A flat, mostly helical patch with one greasy loop and a scatter of acids is an awkward thing to grip. That is the problem posed by this LytR/AlgR family response regulator from Blautia, a member of a class of bacterial proteins that typically pass on signals through phosphorylation of an aspartate. The site offers a hydrophobic loop for burial, but the helices beside it carry several negative charges and an arginine, so a binder has to supply nonpolar surface and well-placed charge side by side. Everything below, structures and outcomes alike, comes from a structural model; the effects are plausible but have not been tested in the laboratory.

Target sequence: MNIAICDDEILFTRELSSLLTHWAEKNDFSLTLYSYSNGDDLLTALRTIPVDLIFLDIIMPLLNGIDTAREIRSMGLTVPVIFLTSSREFALDSYDVKAFHYLLKPVNTLKLFSVMDDFF

The binder was a minibinder of 90 residues, built from helices.

Starting design: SKRAQRIIDALYQRLFDSLVAILEAGPLSPEQVDELVASARREYFDEFVERTGLSPAAIDEVFDRLDKRVGRAHRRVNEEFARERAEGGR

Here is the predicted structure of the unmutated complex.
Amino acid sequence: MNIAICDDEILFTRELSSLLTHWAEKNDFSLTLYSYSNGDDLLTALRTIPVDLIFLDIIMPLLNGIDTAREIRSMGLTVPVIFLTSSREFALDSYDVKAFHYLLKPVNTLKLFSVMDDFF
Amino acid sequence: SKRAQRIIDALYQRLFDSLVAILEAGPLSPEQVDELVASARREYFDEFVERTGLSPAAIDEVFDRLDKRVGRAHRRVNEEFARERAEGGR
Repeated sequence: MNIAICDDEILFTRELSSLLTHWAEKNDFSLTLYSYSNGDDLLTALRTIPVDLIFLDIIMPLLNGIDTAREIRSMGLTVPVIFLTSSREFALDSYDVKAFHYLLKPVNTLKLFSVMDDFF
Repeated sequence: SKRAQRIIDALYQRLFDSLVAILEAGPLSPEQVDELVASARREYFDEFVERTGLSPAAIDEVFDRLDKRVGRAHRRVNEEFARERAEGGR
């Protein structure tokens, strides 16, 4: 399975990648991770790379995660998006984006694995 | 800094919105869009450096990302013009 992580914080991306790799090994999934530090690079990659799930930071410089997700949907892509947020109050901005889930930062291992188990 | 990031985000969004308004006024060729973005870079680069205090290299990266985003907007706007012409049937 192919998972994209889009977050401008390298230490968080490394942590999330490690957790996802551990989950995939535990559940015998073949996992390929793609990391992007901004929404423009993610959107470029989505033109050619098939992605099954996207973790997307909301707060990013210049092009934020909400607007990135709006562009993903405007491309006609229906890939599930999990927003990464520091606050539980991001409900209304995602009305036109059809987000699959929200995860609070810092990411809790048990919560992440619960979300992944529900998805797969 | 958080202040510099808020300033550049605001400047970037205002510039992007003004460029989209130009795209929406009528279909442009890829060459015209390339010149539009290059002209915006020449006109606003020093202001972006001065107002944010960010390095010239950081501001170059801001304009590189603007170029990518304007390119995506150009494709979407041109698709809408083509759809409108097809629906007009003329």

On the target, the loop residues at the site were Asn38, Pro61, Leu62 and Leu63. The helices contributed Gly39, Asp40, Asp41, Leu43, Arg47, Asp67, Glu71 and Ser74. The binder met them with its first and third helices. From helix 1, Gln5 lay against the target's Pro61, while Ile8 and Tyr12 covered its Leu62, and the side chain of Asp9 hydrogen-bonded to the backbone of that same leucine. From helix 3, Val62 added to the cover over Leu62, and a run of basic residues faced the acids: Arg65 with Asp40, Lys68 with Asp41, Arg69 with Glu71, Arg72 with both Asp40 and Glu71, and Arg76 with Glu71. Arg75 was the odd one out, sitting close to the target's own Arg47, a like charge. This design was the first parent.

The first round tried Y12L + R69M, one mutation on each of the two contacting helices. Predicted affinity fell sharply, and the parent was kept. Tyr12 had rested on the target's Leu62, and Arg69 had paired with Glu71 while also covering Leu63. With both replaced, the model no longer settled on a definite way of docking. Methionine can still offer nonpolar surface but has no charge for Glu71, which probably contributed, though the round cannot separate the two mutations.

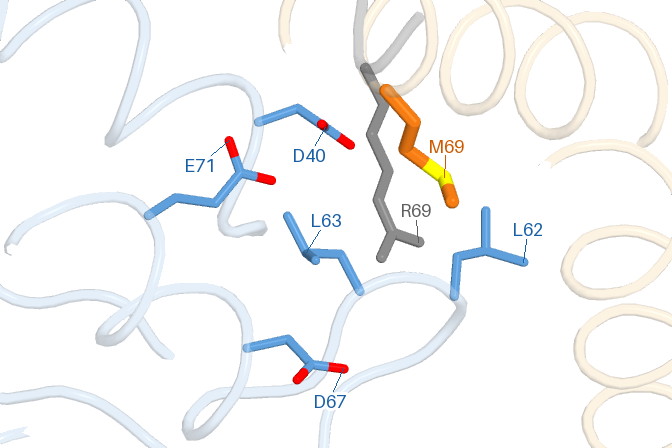
Close-up of R69M, with the old side chain in gray, the new one in orange and the target's Asp40, Leu62, Leu63, Asp67 and Glu71 in blue; the variant is laid onto the parent's pose. These views use one predicted model apiece and draw its polar contacts as dashes; only those that persist from model to model count as bonds in the text.

Next came V62F + R72Y, both on helix 3. The pair was predicted to bind much worse, so the parent stood. Val62 had been in contact with the target's Leu62, and Arg72 had bridged Asp40 and Glu71 while lying against Leu43. Neither set of contacts could be placed reliably afterwards. Tyrosine is large enough to cover a leucine but cannot answer two acids, a likely part of the loss; the bulkier phenylalanine may have added to it.

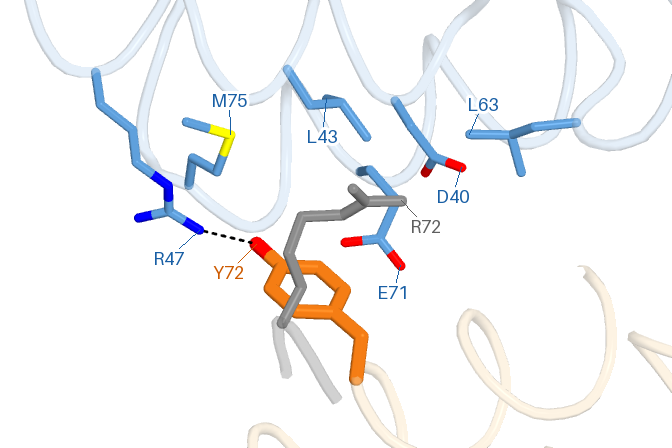
Close-up of R72Y with the target's Asp40, Leu43, Arg47, Leu63, Glu71 and Met75.

In the third round, D9S was combined with R72K. This too brought a large drop in predicted affinity and left the parent unchanged. Asp9 had used its side chain to hydrogen-bond to the backbone of the target's Leu62, and Arg72 was again the residue bridging Asp40 and Glu71. Lysine keeps the positive charge, so charge alone may not be enough at position 72, but the loss of Asp9 could equally have been responsible.

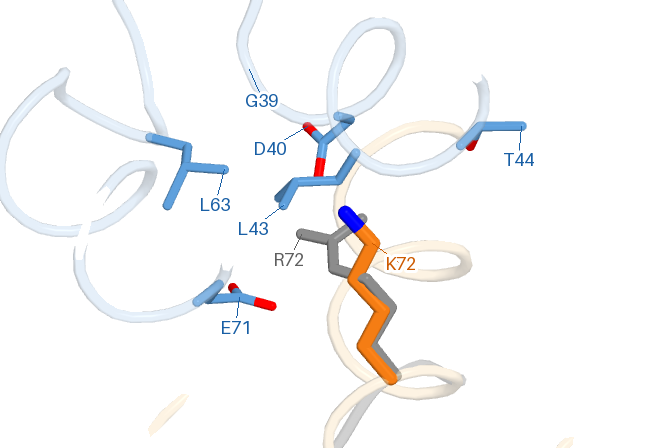
Close-up of R72K with the target's Gly39, Asp40, Leu43, Thr44, Leu63 and Glu71, the variant laid onto the parent's pose.

R72I + R75N followed, two mutations close together on helix 3. Again the prediction was far worse, and neither was carried forward. N75 removed a positive charge that had sat near the target's Arg47, which on its own might have been expected to help. I72, however, gave up the charge facing Asp40 and Glu71 and kept only nonpolar bulk. The likeliest reading is that any relief at position 75 could not make up for that, although the model offered no dependable pose from which to check.

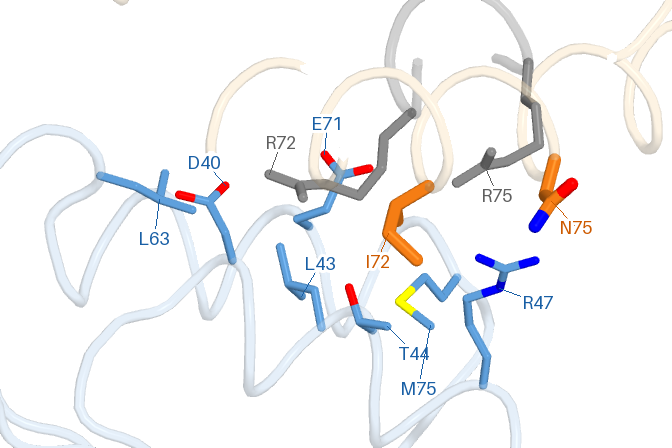
Close-up of R72I and R75N with the target's Asp40, Leu43, Thr44, Arg47, Leu63, Glu71 and Met75.

The fifth round paired Q5K on helix 1 with R65Y on helix 3. Predicted affinity dropped heavily, and the parent remained in place. Gln5 had only lain against the target's Pro61. Arg65 had done far more: it touched Asn38 and Leu62, paired with Asp40, and hydrogen-bonded through its side chain to the backbone of Pro61. Tyrosine could replace some of the surface contact but not the charge, which may explain why the docking became uncertain.

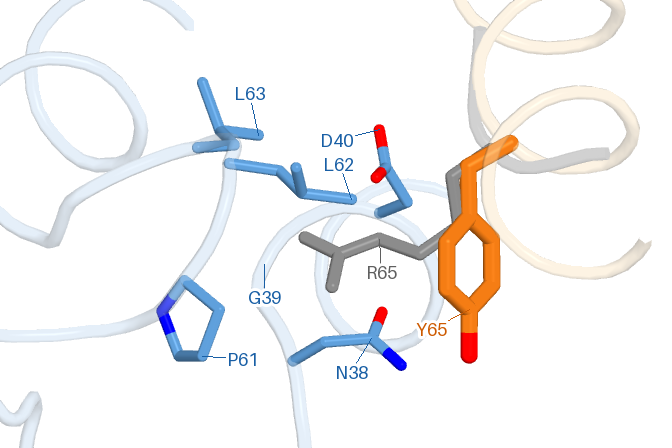
Close-up of R65Y with the target's Asn38, Gly39, Asp40, Pro61, Leu62 and Leu63, the variant laid onto the parent's pose.

R69K + R76L then altered two arginines that both faced the target's Glu71. The result was much weaker predicted binding, and both mutations were dropped. Lysine at 69 preserved the charge, while leucine at 76 removed it. The defined pose was lost all the same. One fewer positive charge near Glu71 is a reasonable suspect, but a poorer fit of lysine at position 69 is just as possible.

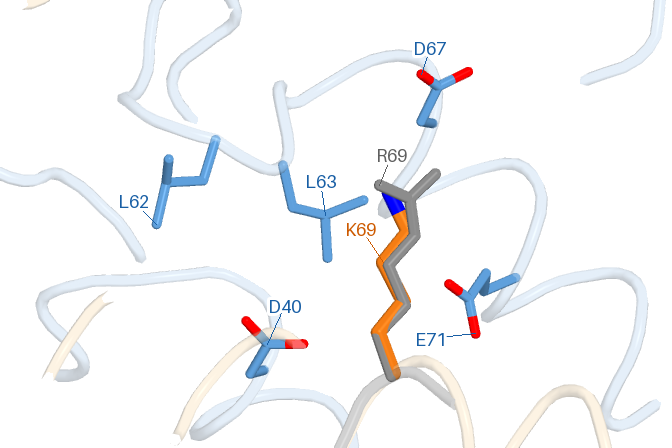
Close-up of R69K with the target's Asp40, Leu62, Leu63, Asp67 and Glu71, the variant laid onto the parent's pose.

Round seven moved away from the contact surface with Y44K on helix 2 and N78Q on helix 3. The double mutant was predicted to bind better, and it became the new parent. Neither position had a lasting contact with the target before or after the change, so the contacts do not explain the gain. Lysine is far more at ease in water than tyrosine, and a better-behaved binder surface is one possible source, but that is a guess.

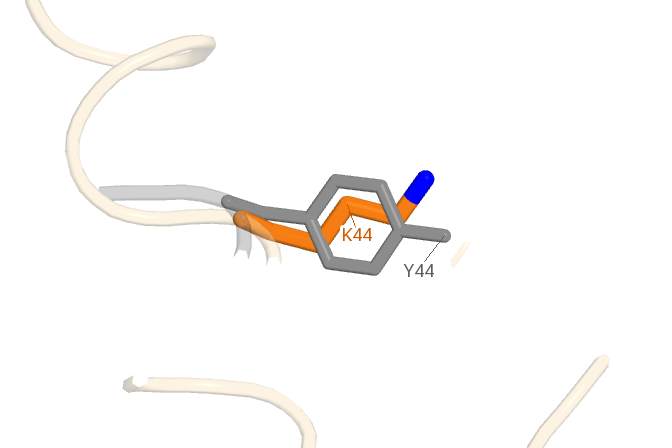
Close-up of Y44K, with no target residue near enough to be drawn.

On this new parent, Y12L returned, this time with R69G. Predicted affinity collapsed, and the parent was retained. As before, Tyr12 had covered the target's Leu62 and Arg69 had joined Glu71 and Leu63. Glycine has no side chain at all, so it could supply neither the charge nor the nonpolar contact, and it also tends to loosen a helix. Either effect could have contributed to the loss of a clear pose, as could the leucine at 12.

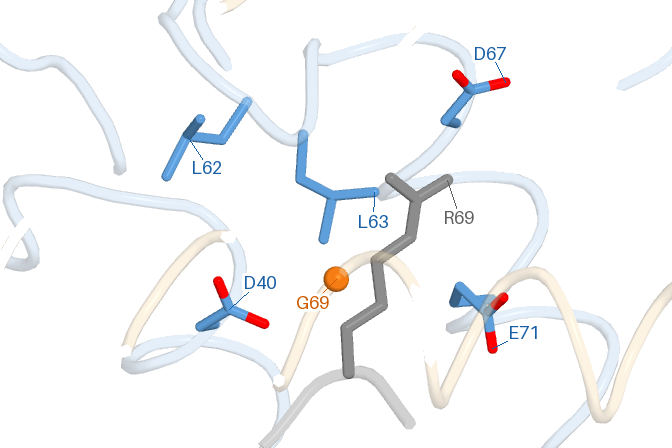
Close-up of R69G with the target's Asp40, Leu62, Leu63, Asp67 and Glu71.

R65E + R69M came next, both on helix 3. This was another steep predicted loss, with nothing carried forward. The binder's Arg65 had faced the target's Asp40; glutamate there sets a negative charge against a negative charge. M69 meanwhile had nothing to offer Glu71. Repulsion at 65 is a sensible explanation for the failed docking, with the missing charge at 69 possibly making matters worse.

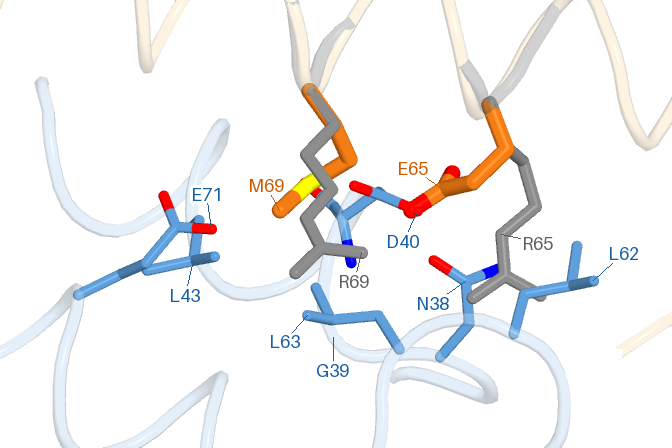
Close-up of R65E and R69M with the target's Asn38, Gly39, Asp40, Leu43, Leu62, Leu63 and Glu71, the variant laid onto the parent's pose.

The tenth round tested S18E on helix 1 together with V33A on helix 2. Here the model predicted better binding, and the pair was built into the parent. As with Y44K + N78Q, neither residue had a steady contact with the target, before or after. Glutamate and alanine both sit comfortably in helices, so a steadier binder might be behind the improvement, but the interface itself offers no explanation.

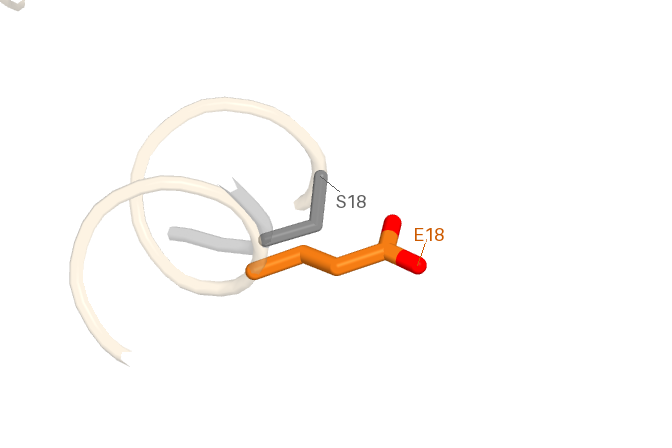
Close-up of S18E, with no target residue near enough to be drawn.

Y12K + R65F then swapped the character of two contact positions, putting charge where an aromatic ring had been and a ring where charge had been. Predicted binding became far worse, and the parent was left alone. Lysine is a poor match for the greasy Leu62 of the target, and phenylalanine cannot pair with Asp40. Both mismatches plausibly mattered, and the model found no trustworthy pose.

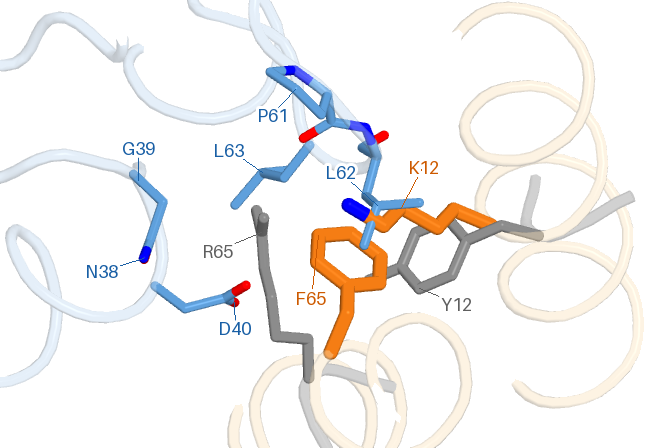
Close-up of R65F and Y12K with the target's Asn38, Gly39, Asp40, Pro61, Leu62 and Leu63, the variant laid onto the parent's pose.

In the following round, Q13H on helix 1 accompanied R69M on helix 3. The pair was predicted to be much the poorer binder, and it was not kept. Gln13 had made only a marginal contact with the target's Asp67, whereas Arg69 still held Glu71 and Leu63. With so little at stake at position 13, the loss of positive charge at 69 is the more likely cause, though histidine was never tried by itself.

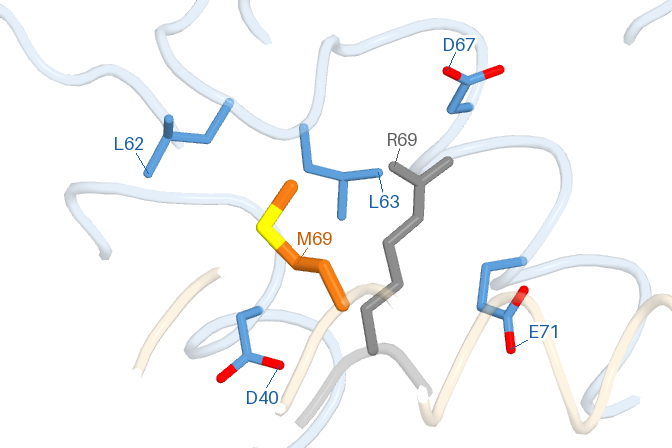
Close-up of R69M with the target's Asp40, Leu62, Leu63, Asp67 and Glu71.

R65D + K68M removed two positive charges from helix 3 and added a negative one. Predicted affinity fell a long way, and the parent held. Lys68 had paired with the target's Asp41, and Arg65 with its Asp40. Aspartate at 65 would be expected to repel Asp40, while methionine left Asp41 without a partner. The binder lost its definite placement, as one might expect when a basic patch facing acids is undone.

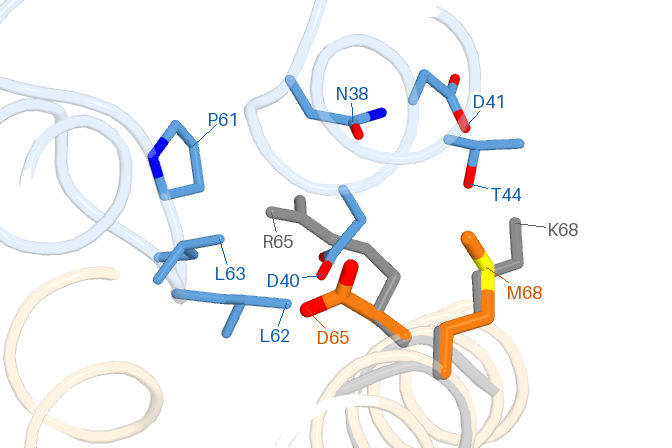
Close-up of R65D and K68M with the target's Asn38, Asp40, Asp41, Thr44, Pro61, Leu62 and Leu63, the variant laid onto the parent's pose.

V62A + R76Y was the next combination, again on helix 3. It was predicted to bind far worse, and the parent was unchanged. This time, though, the docked pose survived. A62 still met the target's Leu62, and Y76 lost what had by then become only a fleeting contact between Arg76 and Ser74. Alanine's smaller side chain probably buries less of the leucine, but the listed contacts do not account for so large a drop.

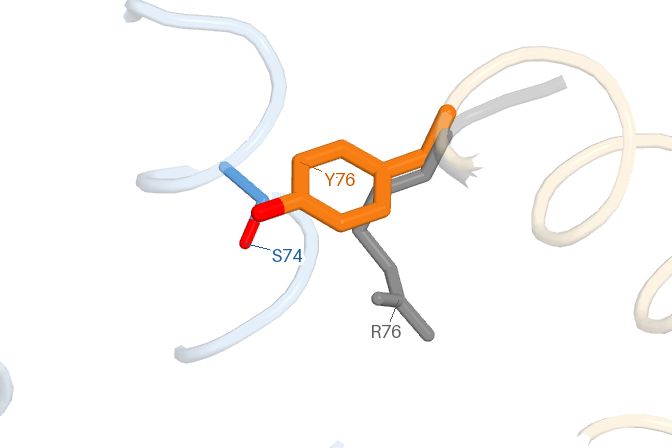
Close-up of R76Y with the target's Ser74.

Round fifteen tried Q5R on helix 1 with G89R in the loose tail. Predicted affinity was essentially level with the parent's, so the parent was kept. R5 continued to lie against the target's Pro61, just as Gln5 had, and position 89 touched nothing on the target in either form. A long polar side chain seems to suit this edge of the site whether or not it carries a charge.

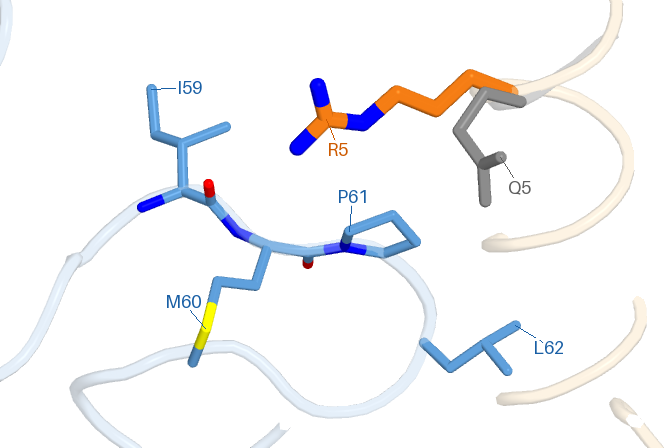
Close-up of Q5R with the target's Ile59, Met60, Pro61 and Leu62.

Then came Y12M + R65N. The prediction was again much worse, and both mutations were set aside. Methionine is nonpolar and flexible, but it lacks the aromatic ring that had covered the target's Leu62. Asparagine is polar, but it is shorter than arginine and carries no charge for Asp40. The pose was lost, and either substitution could have been to blame.

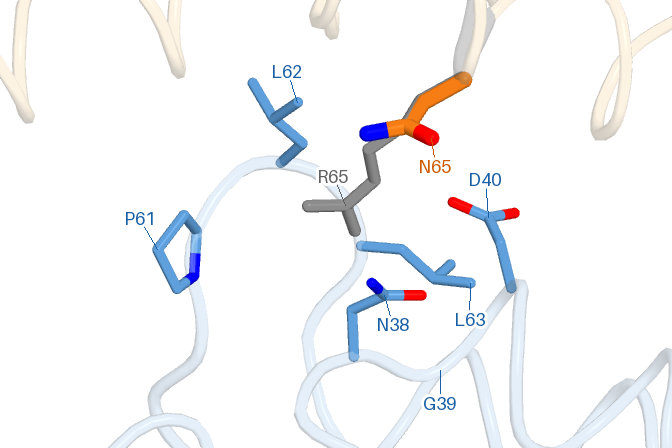
Close-up of R65N with the target's Asn38, Gly39, Asp40, Pro61, Leu62 and Leu63, the variant laid onto the parent's pose.

Y12F + R65N repeated the asparagine with a gentler partner. Predicted affinity still fell severely, and the parent survived. Phenylalanine keeps tyrosine's ring and gives up only its hydroxyl, so it is a conservative change over the target's Leu62. That shifts suspicion toward N65 and its missing charge, without ruling out a role for the hydroxyl.

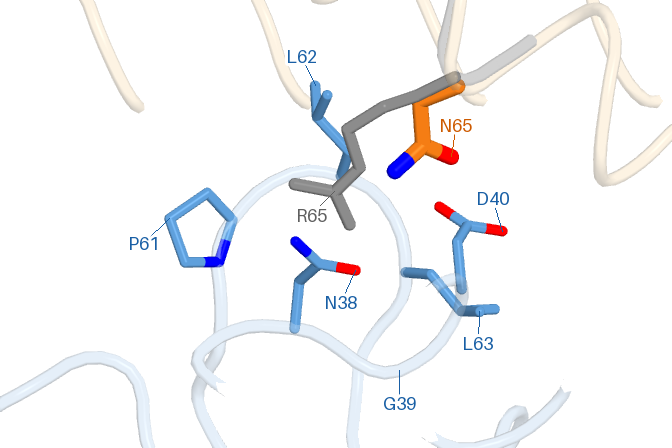
Close-up of R65N with the target's Asn38, Gly39, Asp40, Pro61, Leu62 and Leu63, the variant laid onto the parent's pose.

The eighteenth round combined V62I with R65E. Predicted binding was far weaker, and the parent was not replaced. Isoleucine is only slightly larger than valine and just as nonpolar, so it should suit the target's Leu62 reasonably well. Glutamate at 65, once more facing Asp40 with the wrong charge, is the more probable reason that no reliable docking emerged.

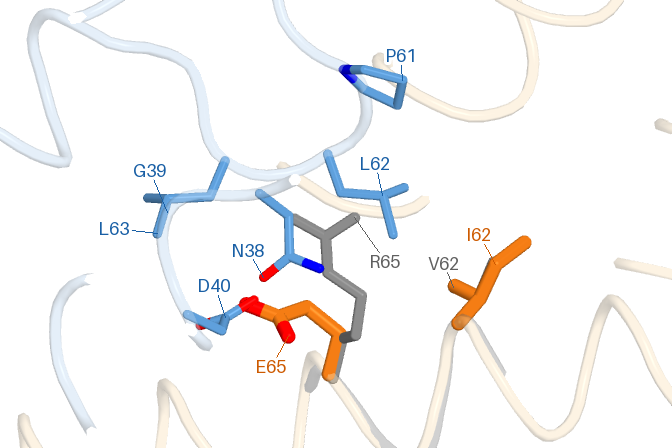
Close-up of R65E and V62I with the target's Asn38, Gly39, Asp40, Pro61, Leu62 and Leu63, the variant laid onto the parent's pose.

That was the last round, and the best design overall was the parent set in round ten. It differs from the starting design by Y44K, N78Q, S18E and V33A, and is predicted to bind better than it.

Final design: SKRAQRIIDALYQRLFDELVAILEAGPLSPEQADELVASARREKFDEFVERTGLSPAAIDEVFDRLDKRVGRAHRRVQEEFARERAEGGR

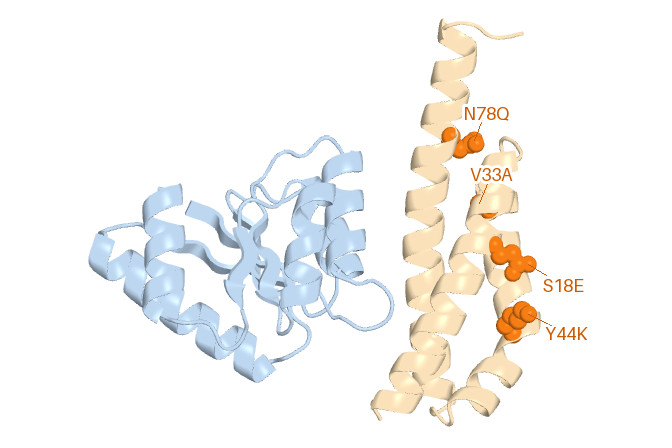
The whole final complex, with the target in pale blue, the binder in pale orange and the side chains that differ from the start shown as orange spheres.

What the predictions favor for this target is a binder that covers the exposed Leu62 and meets the surrounding acids with positive charge. On helix 1, Ile8 and Tyr12 supply nonpolar cover, and Asp9 hydrogen-bonds to the leucine's backbone. Leucine, methionine, phenylalanine and lysine at 12 all appeared in failed pairs, so tyrosine is the safe choice, though its own share was never isolated. Val62 on helix 3 is best left as it is for the same reason: phenylalanine, alanine and isoleucine each sat in a losing pair. Ile8 was never varied.

The basic row on helix 3 appears to matter most. Arg65 faces Asp40, and no pair that replaced it, whether with an aromatic, an acid or asparagine, held its pose. Arg69 and Arg72 serve Glu71, with Arg72 also reaching Asp40; even lysine failed at both positions, which hints that arginine specifically is wanted, although every test included a second mutation. Lys68 opposite Asp41 looks worth keeping on the strength of a single paired test. Acids facing Asp40 are the clearest thing to avoid. Position 5 is more forgiving, since arginine there cost nothing predictable. Arg75, near the target's Arg47, remains an open question, having been changed only alongside Arg72. Both predicted gains came from positions away from the target, so the predictions favor leaving the contact surface intact and looking for improvement in the rest of the binder.